# Mutating a nanobody against a Microbulbifer cysteine methyltransferase

The nanobody covered a patch of loops and adjoining helix on a cysteine methyltransferase from Microbulbifer, a surface mixing hydrophobic and charged side chains. All structures and binding outcomes described here were computed, and none was measured.

Target sequence: MLTAICQVLARIPVGHVITYGDLAAMAGYPRAARRAGQALRQLPADTTLPWHRVINAQGRISVPEPAAGRQRERLEQEGVIAIGGRIDLARFRWQP

Starting nanobody: QVQLQESGGGLVQAGGSLRLSCAASGSTFIMVLTGWYRQAPGKQRELLASIARGGNTFYADSVKDRFTISRDNAKNTVYLQINSLKPEDTAVYYCNSFIRSSSGEIAEYWGQGTQVTVSS

In silico complex, binder last:
Amino acid sequence: MLTAICQVLARIPVGHVITYGDLAAMAGYPRAARRAGQALRQLPADTTLPWHRVINAQGRISVPEPAAGRQRERLEQEGVIAIGGRIDLARFRWQP
Amino acid sequence: QVQLQESGGGLVQAGGSLRLSCAASGSTFIMVLTGWYRQAPGKQRELLASIARGGNTFYADSVKDRFTISRDNAKNTVYLQINSLKPEDTAVYYCNSFIRSSSGEIAEYWGQGTQVTVSS
């Protein structure tokens, strides 16, 4: 599972996001959004993989602080906008 | 209060060039995503180009070979270089920016627009 997750992560373009459900489905594990999220926590702290481009189905960052702040900053560097804490998935969702 | 001011519009002959500027003024802030739109009379406003804080850019297919967006972080200014202008480029050009204030909140801002008129 983790290898397939990393392959999908590497393909997410700058300035786009996917949901945990999208990540799981693209990795070959449909309906495994929770497991995909758990797999992301196994990544090294210094990873270059764009885990910051994965958000929940409501368009929100769901990890606890201080990781939430780091994710928000990386997304903003790419121009991904959250208004009232919500990212507009219609605008920013990657559609491969 | 943050304000966006466009400048650099005017009358130009077909084949000519203009450089539009969008300057943000006001309190301490960060321009997170800034874009240029245009609207011709009787038409819908269309996105032409945008630039993210980190430098990533987007261009509409209709202009990507002729228009270049850039930014100067020291001046809080975003530029649109518009080359090889055609009469159909005649429109009011608007700057749009999502700006993070010192309070940490992001809000959307629009400039007043600058007229670009291309004569044949």

Numbering runs sequentially along each chain, without an antibody scheme. Each round mutated the template, the best nanobody so far, and was judged against it. Only a variant that came out ahead was carried forward.

## Round 1: F98Y

F98Y, in CDR3, outperformed the starting nanobody in silico and became the template. The phenylalanine had rested against target I81 and I83. Tyrosine kept those contacts and also reached target R91, forming a hydrogen bond. Its hydroxyl probably suited the polar rim of this hydrophobic patch.

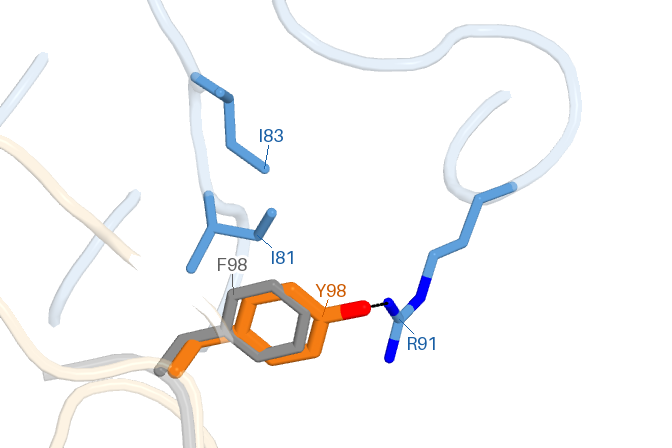
F98Y with target I81, I83 and R91; close-ups show the old side chain in gray, the new one in orange and target residues in blue. Throughout, dashed lines are the polar contacts of just the one model drawn; the text goes by what most predictions agree on, which may be fewer bonds.

## Round 2: L33H/G55N

L33H/G55N gave a far poorer predicted binder, with no reliable placement on the target. In CDR1, L33 had lain against target G79, while G55 in CDR2 only grazed target Q77. A polar ring may have fitted badly, or the loop may have needed glycine's flexibility.

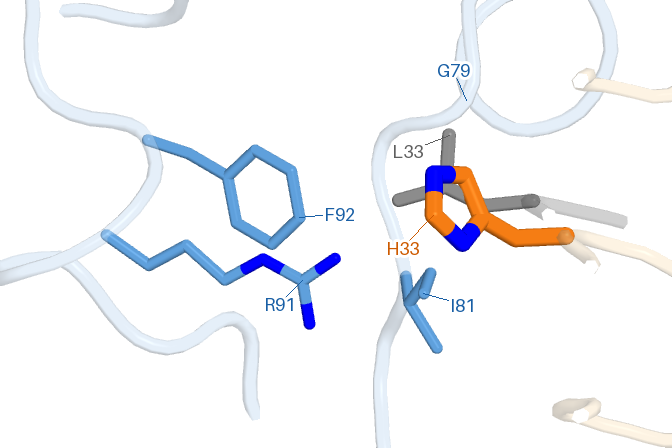
L33H with target G79, I81, R91 and F92.

## Round 3: M31E

With M31E in CDR1, the nanobody was much less likely to bind, by the model. No dependable pose emerged, yet M31 had made no persistent contact with the target, so the contacts did not explain the loss.

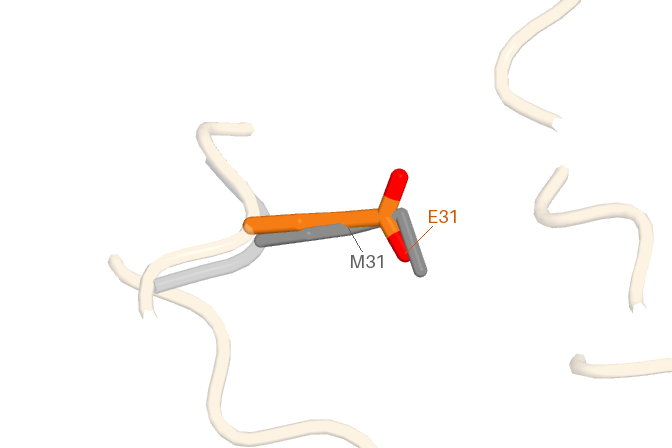
M31E, with no target residue near enough to draw.

## Round 4: V32Y/R100K

V32Y/R100K underperformed badly in silico and left the pose uncertain. V32 in CDR1 had touched target E76 and I81. R100 in CDR3 had formed a salt bridge with E76 while lying near the like-charged target R72. Tyrosine may have been too bulky, or lysine a weaker partner for E76.

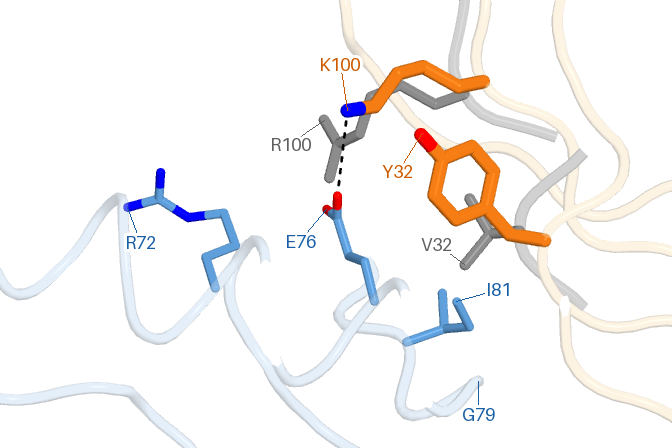
V32Y/R100K with target R72, E76, G79 and I81.

## Round 5: V32L/G54S

V32L/G54S was a better predicted binder and became the template. Leucine retained valine's contacts with target E76 and I81. In CDR2, S54 hydrogen-bonded to the backbone of target Q77, as glycine had through its own backbone.

Elsewhere, binder L33 gained target I81 and F92, and framework Y37 formed a hydrogen bond to target R91. Binder A52 lost its packing with target E78, and binder R53 its salt bridges to target E73 and E76. The pair seemed to reseat the nanobody favorably, though neither mutation was tested alone.

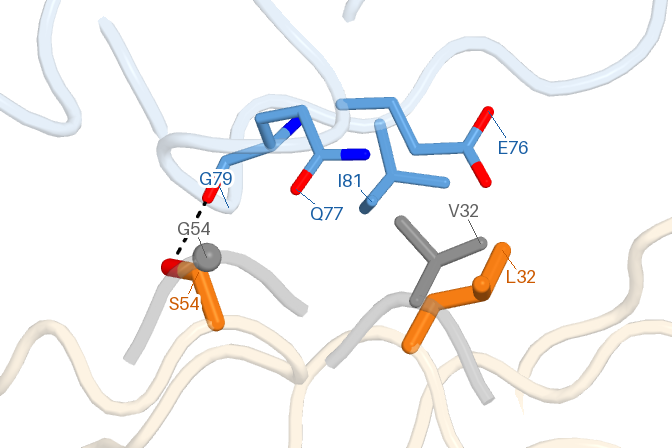
V32L/G54S with target E76, Q77, G79 and I81.

## Round 6: S50D/I106S/E108D

The model rated S50D/I106S/E108D far less likely to bind and could not place it reliably. S50 in CDR2 had hydrogen-bonded to target R91. In CDR3, I106 had leaned on target I81, and E108 had brushed target I83. Losing hydrophobic cover over I81 was one plausible cost among the three changes.

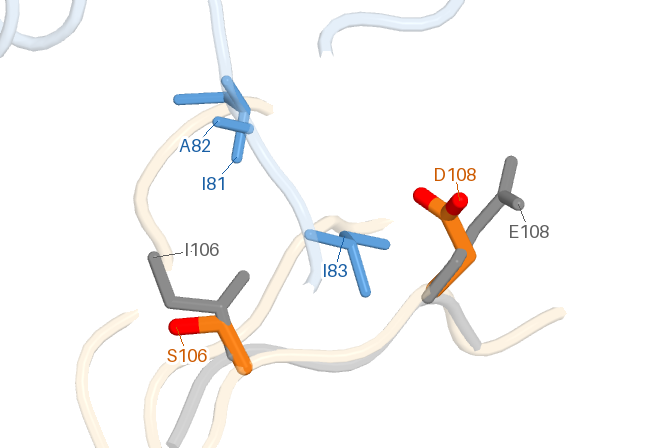
I106S/E108D laid onto the template's pose, with target I81, A82 and I83.

## Round 7: S54G/N56I/Y98F

S54G/N56I/Y98F underperformed the template in silico. G54 bonded to target Q77 through its backbone, and I56 in CDR2 added target E78 to asparagine's contact with target V14. F98 kept target I81 and I83 but exchanged F92 for R91. The binder's A52 and R53 contacts returned, while its L33 contact with F92 and Y37 bond to R91 vanished, suggesting a slide back to the earlier seating.

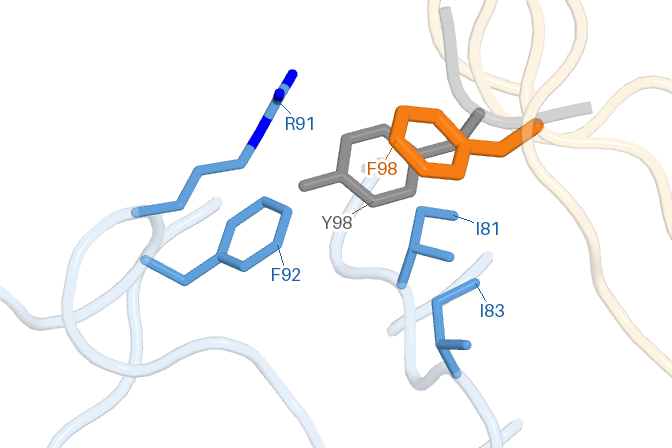
Y98F with target I81, I83, R91 and F92.

## Round 8: S50D/F58L/R100Y

S50D/F58L/R100Y made a much poorer predicted binder, lacking a trustworthy pose. The mutations replaced the serine bonded to target R91, the CDR2 ring lying against target H16, and the arginine paired with target E76. Tyrosine could not supply that salt bridge. S50D had now appeared in two large losses despite the nearby positive R91, but never alone.

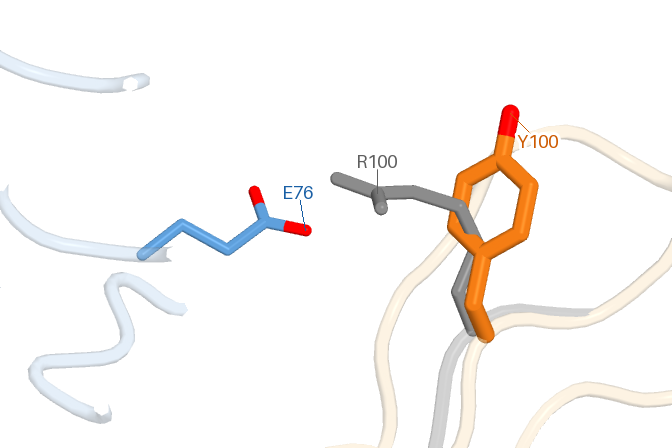
R100Y laid onto the template's pose, with target E76.

## Round 9: S54G/Y98H

By the model, S54G/Y98H was less likely to bind. Glycine preserved a hydrogen bond to the backbone of target Q77, but histidine touched only target I81, giving up I83 and F92. Binder A52 and R53 gained contacts with target E78 and Q77 respectively, and binder R100 moved near target R72. Reduced hydrophobic coverage and charge repulsion may both have contributed.

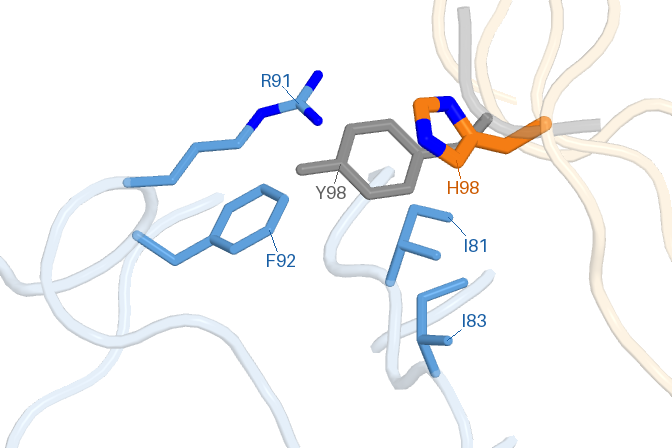
Y98H with target I81, I83, R91 and F92.

## Round 10: N56I

N56I on its own outperformed the template in silico and replaced it. Isoleucine kept the contact with target V14 and extended to target E78, probably offering a better nonpolar match to the valine and the glutamate's carbon stem. This pointed to S54G, Y98F or both as the cost in round 7.

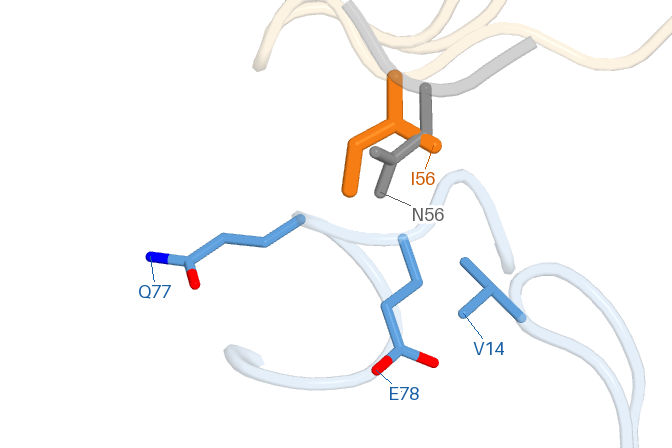
N56I with target V14, Q77 and E78.

## Round 11: M31E/F58N/S101G

M31E/F58N/S101G yielded a better predicted binder, the new template. Neither position 31 nor position 101, in CDR3, held a lasting target contact before or after. N58 only skimmed target V14, G15 and H16, where phenylalanine had rested on H16. These contacts did not account for the gain. M31E had done badly alone in an earlier template, so its effect apparently depended on context.

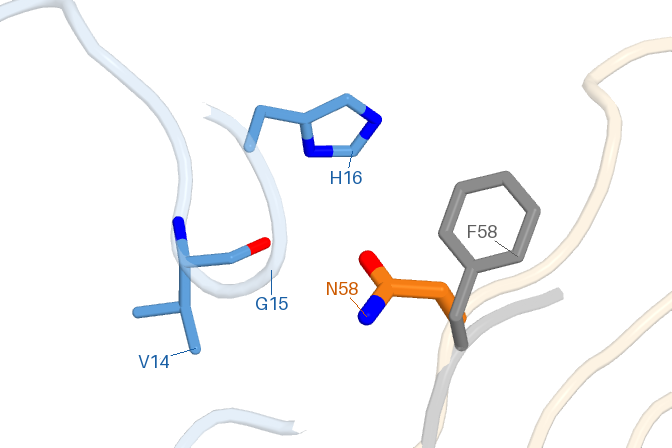
F58N with target V14, G15 and H16.

## Round 12: Y98I

Y98I fell far behind the template in silico. Isoleucine still met target I81 and I83 but missed F92, and binder L33 lost its hold on I81. Hydrophobicity alone seemed insufficient: the broad ring probably filled the patch and supported neighboring contacts.

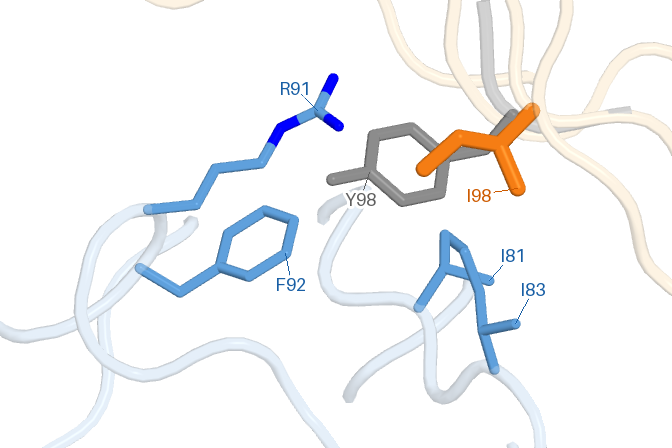
Y98I with target I81, I83, R91 and F92.

## Round 13: L32V/S54G/Y98F

Restoring three starting residues with L32V/S54G/Y98F made binding much less likely, by the model. V32 still touched target E76 and I81, and G54 still bonded to target Q77. However, both F98 and binder L33 were now off target F92, and binder Y37 lost target R91. As in round 7, recovering binder A52's packing and R53's salt bridges did not compensate.

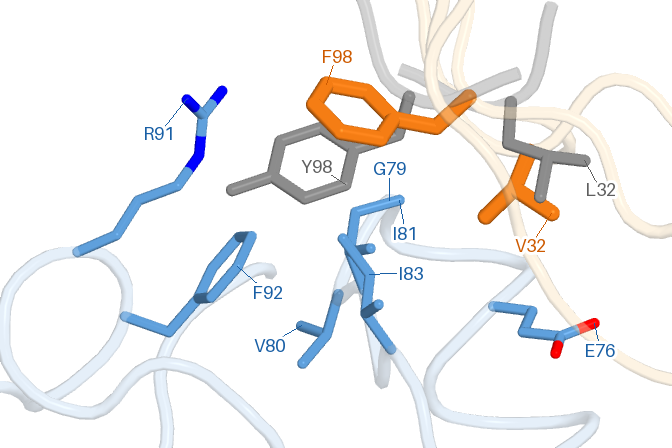
Y98F and L32V with target E76, G79, I81, I83, R91 and F92.

## Round 14: L32R/A52T/I56L

L32R/A52T/I56L was a far poorer predicted binder, and its position was unresolved. L32 had contacted target E76 and I81, A52 in CDR2 had lightly touched target Q77 through G79, and I56 had covered target V14 and E78. A charge beside I81, crowding at position 52 or leucine's different branching could each have hurt.

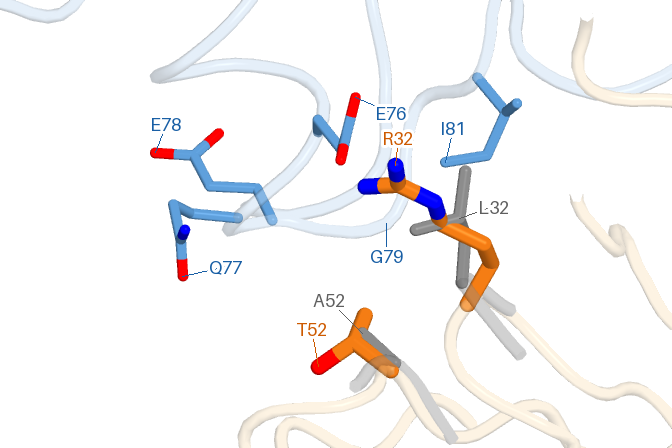
L32R/A52T laid onto the template's pose, with target E76, Q77, E78, G79 and I81.

## Round 15: N58R

N58R underperformed in silico. Where asparagine had made only glancing contact with the target's V14 to H16 loop, arginine lay against V14 and hydrogen-bonded to its backbone. The added contacts did not explain the decline, although immobilizing a long, charged side chain can be costly.

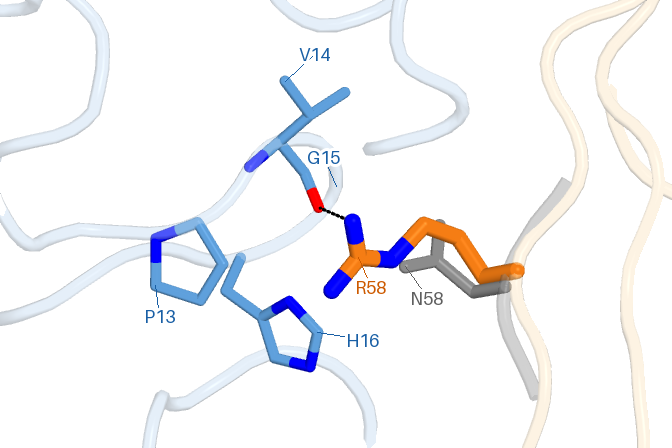
N58R with target P13, V14, G15 and H16.

## Round 16: L33E/Y98Q/I106G

L33E/Y98Q/I106G was far less likely to bind, by the model, which found no convincing arrangement. All three original residues had touched target I81. L33 had also covered target G79 and F92, and Y98 target I83 and F92. Two polar side chains and a glycine probably dismantled this hydrophobic cluster.

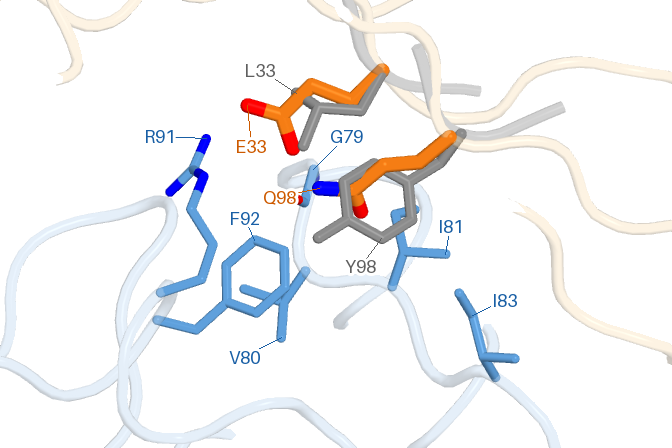
Y98Q and L33E laid onto the template's pose, with target G79, I81, I83 and F92.

## Round 17: Y98I/A107V

Y98I/A107V produced a much poorer predicted binder. As in round 12, I98 kept target I81 and I83 without reaching F92, and binder L33 came away from I81. In CDR3, V107 lost even alanine's faint contact with I83, so the extra bulk did not replace the ring.

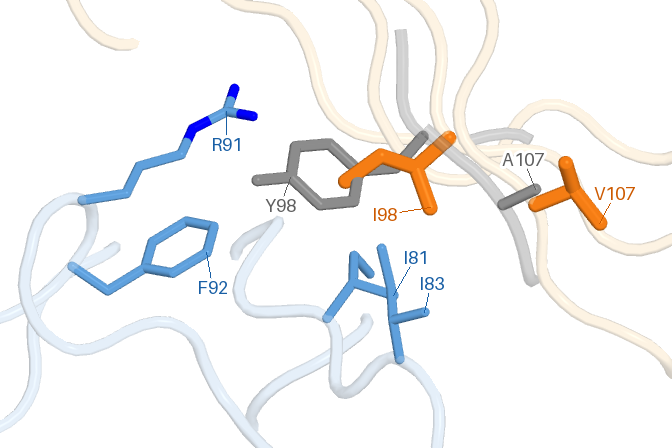
Y98I/A107V with target I81, I83, R91 and F92.

## Round 18: S50N

S50N underperformed the template in silico. Serine had by now only grazed target R91, and asparagine made no consistent target contact. Binder Y98 gained a hydrogen bond to R91 and binder E108 a salt bridge with it, so the contacts offered no clear reason for the decline.

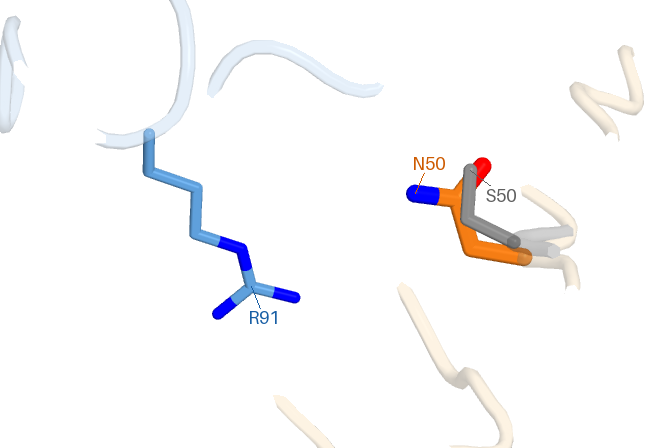
S50N with target R91.

## The final nanobody

The round 11 template was the best overall, carrying M31E/V32L/G54S/N56I/F58N/F98Y/S101G. It was a far better predicted binder than the start, with a confidently modelled interface.

Final nanobody: QVQLQESGGGLVQAGGSLRLSCAASGSTFIELLTGWYRQAPGKQRELLASIARSGITNYADSVKDRFTISRDNAKNTVYLQINSLKPEDTAVYYCNSYIRGSSGEIAEYWGQGTQVTVSS

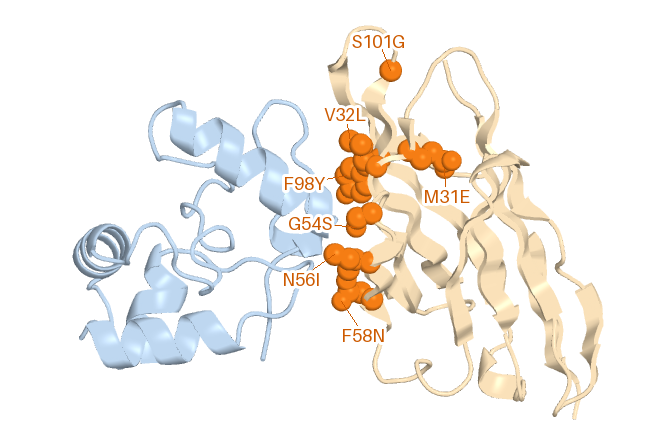
The final complex, with the target in pale blue, the binder in pale orange and side chains that differ from the start as orange spheres.

## What the target wants from a binder

The predictions favored hydrophobic coverage of target I81, I83 and F92. Tyrosine at binder position 98 spanned all three and beat phenylalanine and isoleucine in direct comparisons. Binder L32, L33 and I106 completed the cluster around I81, while isoleucine at 56 suited target V14 and E78.

Polar contacts bordered this core: binder S54 with the backbone of target Q77, binder R100 with target E76, and framework Y37 with target R91, which framework L47 also touched. Support for individual side chains at 32, 33, 54, 100 and 106 came only from combined mutations, and the framework positions were never varied.

The predictions argued against losing the ring at 98, putting polar or charged groups into the hydrophobic cluster, replacing S50 with asparagine or possibly aspartate, and placing arginine at 58. Extra hydrogen bonds and salt bridges at the rim did not reliably improve predicted binding, and the favored designs kept I81 and F92 well covered.